Substitutions in a minibinder against a bacterial virulence factor domain

This site asks a binder to cover exposed tyrosine and methionine side chains while accommodating the glutamines and charged groups scattered among them, across a surface built from helices, strands and loops. The target was a bacterial virulence factor domain-containing protein, and the binder was a helical minibinder of 63 residues. All structures and binding outcomes here are predictions, with no measurements behind them.

Target sequence: MAQVRIMYWKDIPYGVRASDEGGRVSRQLPPEFQEAVDAAAMAEGATSQEDYQAGLSWGPPQERLGPPAAAADAVVAEIVAAYPQERLDTLARRRVE

Starting binder: SKEETIREIKRYIRRIAEVRGNKEEVRSLLRELEELIREYPDDPEFVAFRASRLRIIIRLRSQ

Structure prediction before any mutation:
């Protein structure tokens, strides 16, 4: 069993961390997630270190079967499926055009 | 290592400042910088580097 947490920048997923007694693994999300965070931060003027850091938070812990690497990969896949580009654009407050 | 990554990030930031008039070179350096900054996403110093990267992007757009 591994414990998995999602890191968010405000309401946009930003990263995944998984751990068990044997180790810890971090996973980056695909680049469209970073792009959405960038757009949201720029639109809100949150470009100072303090303002950017204020947007970061950890989601609740989840338990997953398997070692940390497999658990993290499973959660990444679920996030990718749950956040199509249209949803990311909405969260980042991007113009549809 | 984290310390080695931090040294490389600082080198990229310095190089971007040196070539700031060349938009294409700055864009190329920013892509490399982004890859390094992503290695430690919750580290406070790396969060600071992310904010610096955003400000560079904003300046580049204003040129």

Each candidate was compared with the parent sequence, meaning the best design up to that point.

The first candidate carried D42N, in a binder loop where the aspartate lay against target M7 and formed a salt bridge with target R17. Predicted affinity was reduced. The variant could not be placed reliably on the target. Asparagine keeps the shape of aspartate without its charge, so losing the salt bridge was the likely cause.

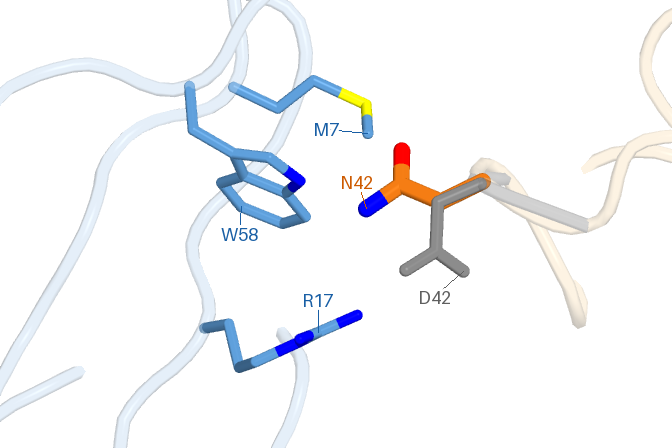
D42N laid onto the parent pose, with the old side chain gray, the new one orange, and target M7, R17 and W58 blue. Only one of the repeated predictions is pictured each time, with dashes for its possible hydrogen bonds; the text counts only contacts that most of the models share.

A51H replaced an alanine in binder helix 3 that rested against target Y52. The substitution likely made the binder looser than the parent sequence in the predictions. No dependable binding mode emerged, perhaps because a ring was too bulky so close to the target.

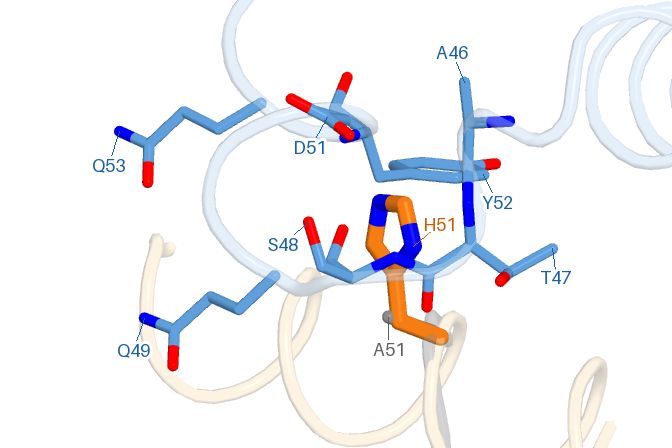
A51H overlaid on the parent pose, near target T47, S48, Q49 and Y52.

R61K changed an arginine near the end of helix 3 that touched target M42. Of the two, the parent sequence was predicted to be the better binder. The variant's placement was uncertain. Since lysine retains the charge, arginine's reach or its flat guanidinium group may have mattered.

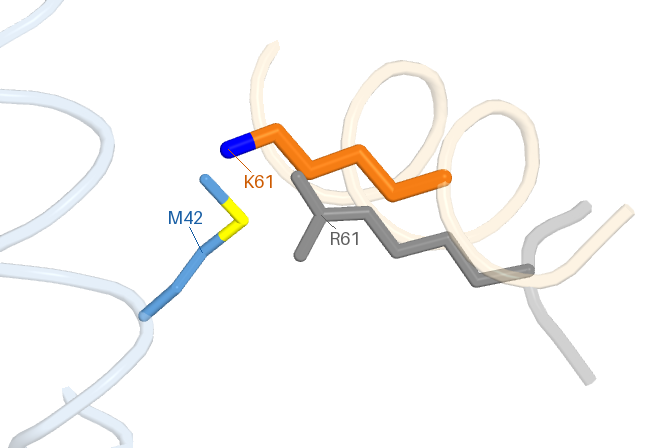
R61K beside target M42.

L54N altered a helix 3 leucine nestled among target D38, M42, T47 and Y52. It gave a worse binder by computation, with no well-defined complex. A short polar amide was probably a poor replacement for a hydrocarbon side chain in this largely nonpolar patch.

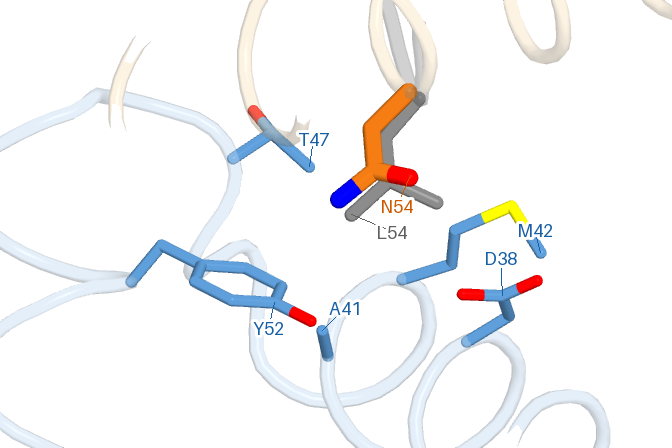
L54N superimposed on the parent pose, among target D38, M42, T47 and Y52.

R50N shortened a helix 3 residue that hydrogen-bonded to target Y14 and lay along target Y14 and Y52. A loss in affinity was predicted. The binder had no trustworthy position on the target, and asparagine may have been too short to reach the tyrosines.

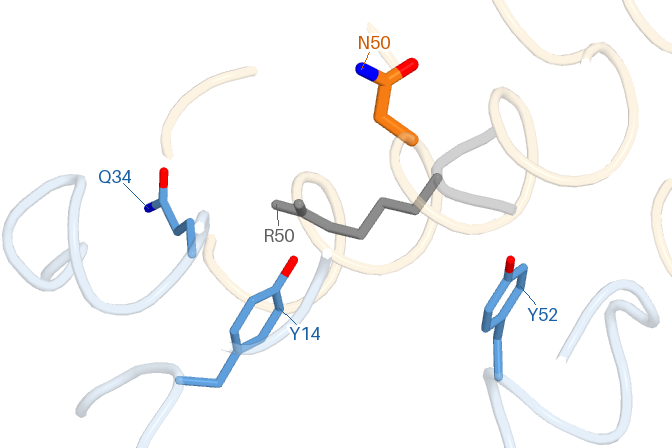
R50N with target Y14, Q34 and Y52.

R38F replaced an arginine in binder helix 2 that leaned on target Q28 and hydrogen-bonded to it, including through the backbone. Computed affinity showed a large improvement, and this candidate became the parent sequence. The phenyl ring spread across target Y14, G15, S26, R27 and Q28. Elsewhere, binder E34 met target Q34, binder P41 met target M7, and binder P44 gained a backbone hydrogen bond with target Q49, while binder V47 left target Y52. A flat ring probably suited the strand surface left open by the glycine, more than repaying the lost hydrogen bonds.

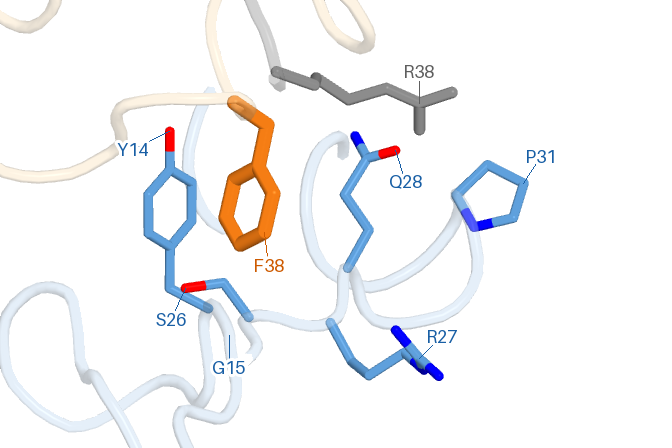
R38F with target Y14, G15, S26, R27 and Q28.

R55M changed a helix 3 arginine that touched target T47 and hydrogen-bonded to its backbone. Modelled affinity fell. Methionine only grazed that threonine, although binder D42 gained a hydrogen bond to target W58 and binder V47 returned to target Y52. The likely cost was the bond to the backbone, which a methionine side chain cannot donate.

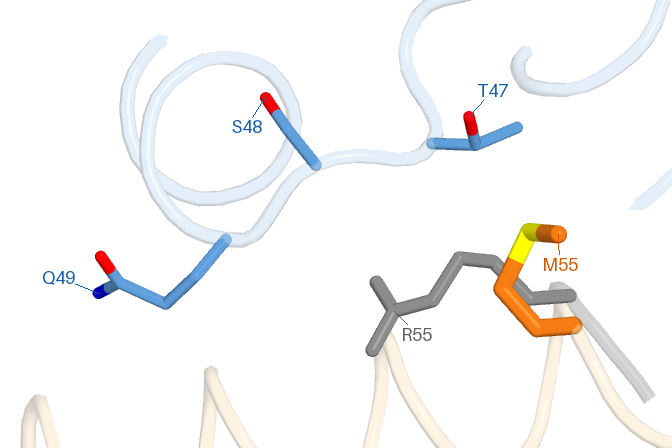
R55M beside target T47, S48 and Q49.

A51V enlarged the helix 3 alanine, which now only brushed target T47, S48, Q49 and Y52. The binder was expected to be neither tighter nor looser, and the parent sequence was kept. Valine pressed against target S48 and Y52, but binder A48 lost contact with target Q49, as did binder L54 and R55 with target T47. The gains and losses apparently cancelled.

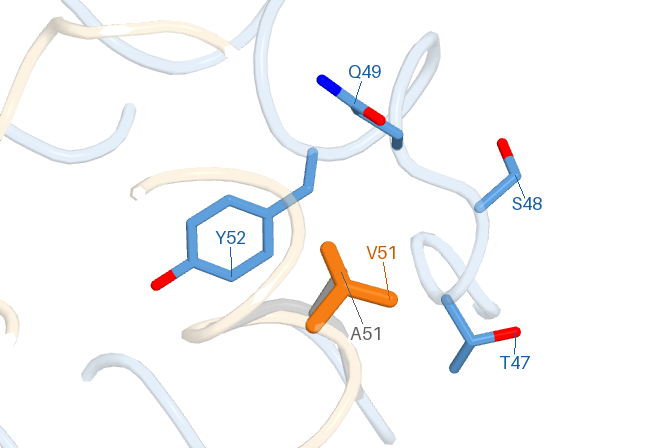
A51V among target T47, S48, Q49 and Y52.

I58V trimmed a helix 3 isoleucine that rested on target M42. Neither sequence was predicted to be clearly the better binder, so isoleucine stayed. Valine still reached the methionine, though binder R53 lost contact with target Q34. The extra carbon of isoleucine seemed to contribute little.

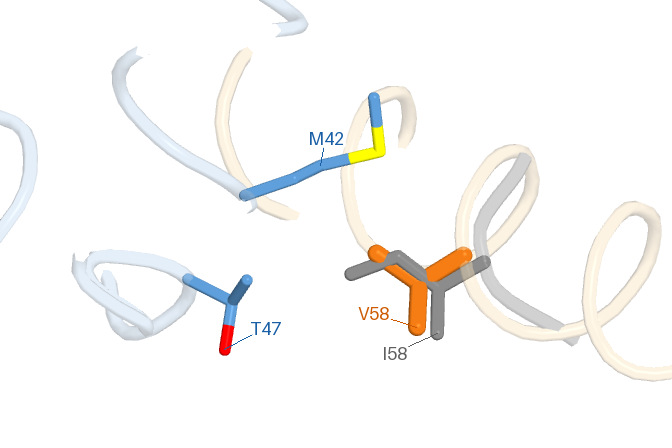
I58V near target M42 and T47.

A51L put leucine in place of the alanine that skimmed target T47, S48, Q49 and Y52. The prediction was a worse binder. Leucine contacted target Q49 and Y52, and binder D42 bonded to target W58, but binder E34, A48 and L54 lost their contacts with target Q34, Q49 and T47, respectively. As with histidine, a side chain larger than valine probably pushed its neighbours away from the target.

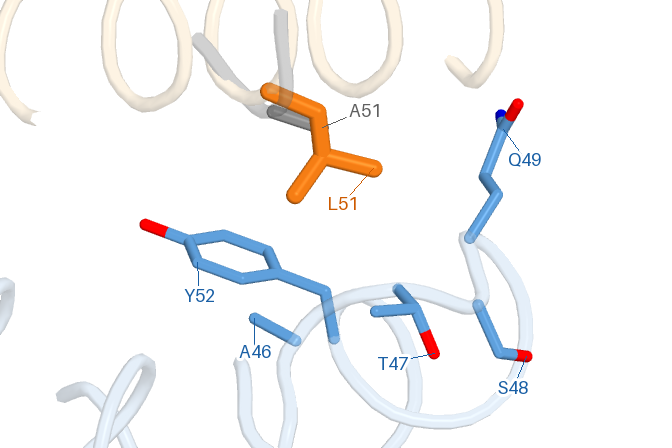
A51L with target A46, T47, S48, Q49 and Y52.

D42E lengthened the binder loop residue that formed the salt bridge with target R17. Predicted affinity was on a par with the parent sequence, which was retained. Glutamate kept the bridge and also lay against target W58. Taken with D42N, this suggested that charge mattered more than length.

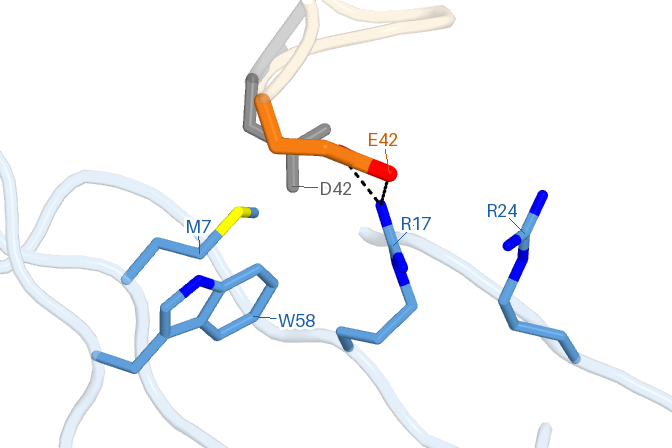
D42E near target M7, R17, R24 and W58.

F38I exchanged the helix 2 ring covering target Y14, G15, S26, R27 and Q28 for a branched aliphatic group. Computed affinity declined. Of those partners, isoleucine kept only target Y14. Binder R55 also stopped resting against target T47, while binder D42 gained a hydrogen bond to target W58. Hydrophobicity alone apparently could not replace the breadth of the ring.

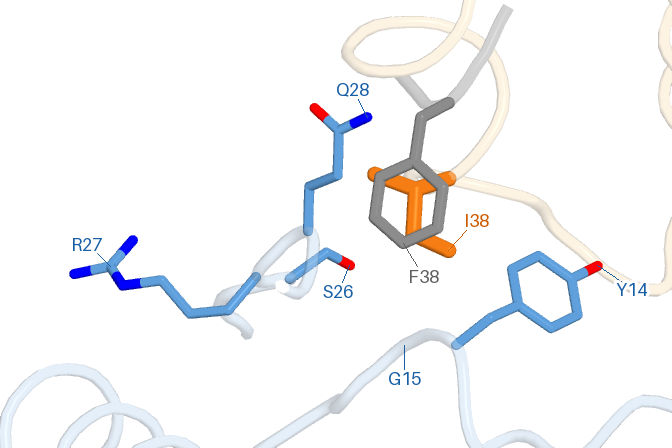
F38I with target Y14, G15, S26, R27 and Q28.

R50W replaced the helix 3 arginine, which in this parent lay along target Y14 and Y52 and hydrogen-bonded to target Q34. Predicted affinity was sharply reduced. No credible complex was obtained, possibly because the rigid indole could not fit where a slender, flexible chain had run.

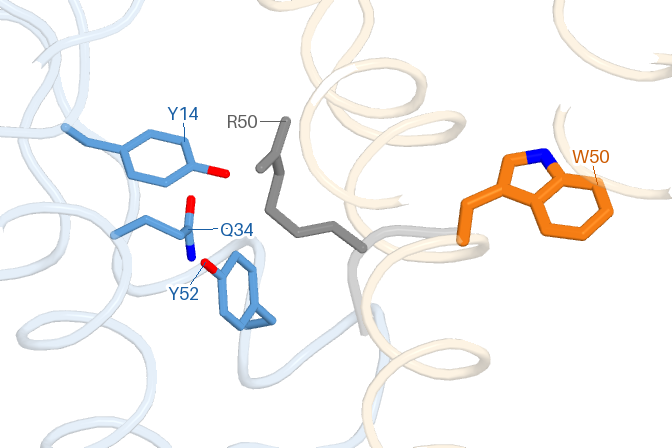
R50W laid onto the parent pose, with target Y14, Q34 and Y52.

A51G removed the methyl group that lightly touched target T47, S48, Q49 and Y52. It was predicted to make the binder far looser, and the bound arrangement was left unresolved. Such faint contacts did not explain so large an effect, but glycine may have destabilized helix 3, which carried much of the interface.

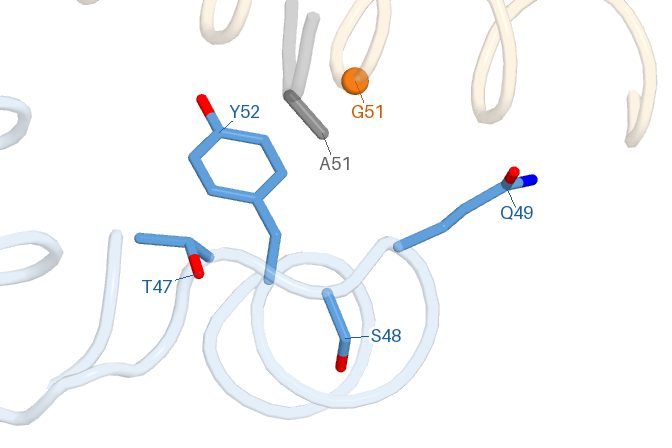
A51G beside target T47, S48, Q49 and Y52.

F38E put a carboxylate in place of the helix 2 ring lying over target Y14, G15, S26, R27 and Q28. Of the two, the parent sequence was by far the better predicted binder. The variant found no convincing position. It probably gave up the aromatic contact and added the cost of stripping water from a charge.

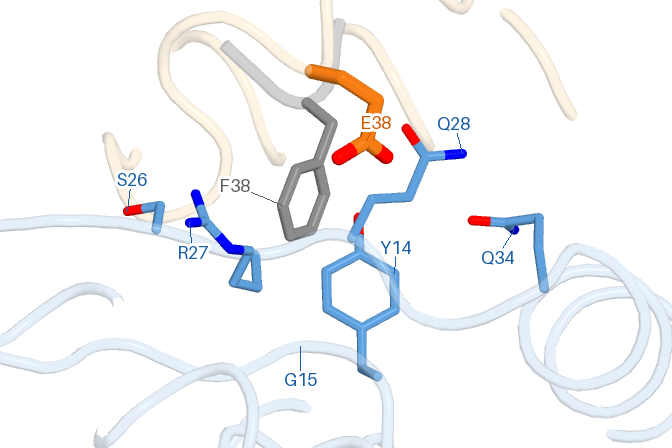
F38E near target Y14, G15, S26, Q28 and Q34.

R50Q placed a neutral amide where the helix 3 arginine touched target Y14 and Y52 and bonded to target Q34. It gave a better binder by computation and was carried forward. Glutamine hydrogen-bonded to target Y14 and Q34 while staying against target Y52. Binder V47 and A51 gained contacts with target Y52 and S48, respectively. In exchange, binder F38 left target S26, binder R53 left target Q34, and binder P44 lost its backbone bond with target Q49. Glutamine seemed to offer the reach that asparagine lacked without the bulk of tryptophan, although asparagine had been tried in an earlier parent.

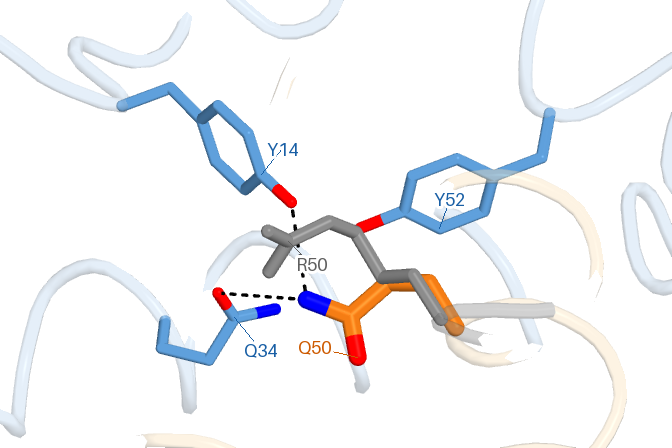
R50Q with target Y14, Q34 and Y52.

E34L replaced a helix 2 glutamate that hydrogen-bonded to target Q28 and touched target Q34. A gain in affinity was predicted, and the substitution was kept. Leucine stayed against target Q34 and gave up the hydrogen bond. The glutamate had been close to the like-charged target D38 in the starting design, so relief of repulsion may have helped, as may the easier burial of a nonpolar side chain.

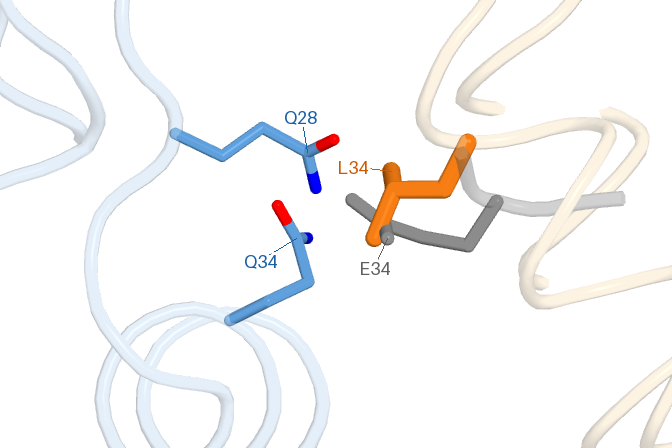
E34L beside target Q28 and Q34.

The best design overall was E34L/R38F/R50Q, which was predicted to bind far better than the starting sequence and had a confidently modelled interface.

Final binder: SKEETIREIKRYIRRIAEVRGNKEEVRSLLRELLELIFEYPDDPEFVAFQASRLRIIIRLRSQ

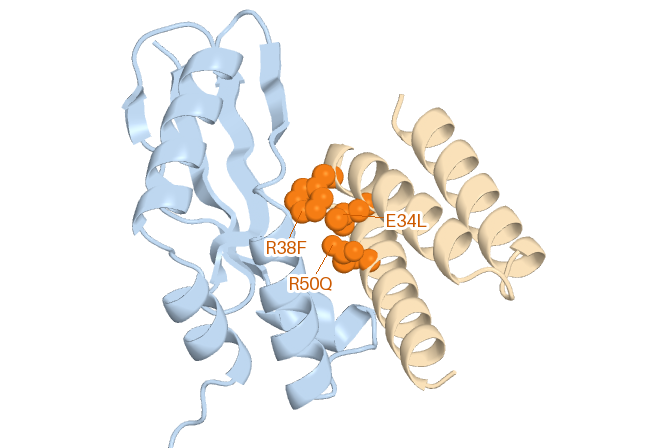
The final complex, with the target pale blue, the binder pale orange and the E34L/R38F/R50Q side chains as orange spheres.

For this target, the predictions favored an aromatic ring at binder position 38, against target Y14 and Q28, and a leucine at position 34 beside target Q34. In the binder loop they favored an acid at position 42, either aspartate or glutamate, to pair with target R17. Along helix 3 they favored glutamine at 50 to bond with target Y14 and Q34, alanine or valine at 51, leucine at 54 among target M42, T47 and Y52, and arginine at 55 to bond with the backbone of target T47. Target M42 was also covered by isoleucine or valine at 58 and arginine at 61. Binder V47, against target Y52, Q53 and L56, and binder R53, salt-bridged to target D38, belonged to the interface but were never varied.

The predictions disfavored a charged or branched aliphatic residue at binder position 38, a neutral amide at 42, asparagine or tryptophan at 50, and glycine or a bulky side chain at 51. They also went against a small polar residue at 54, methionine at 55 and lysine at 61.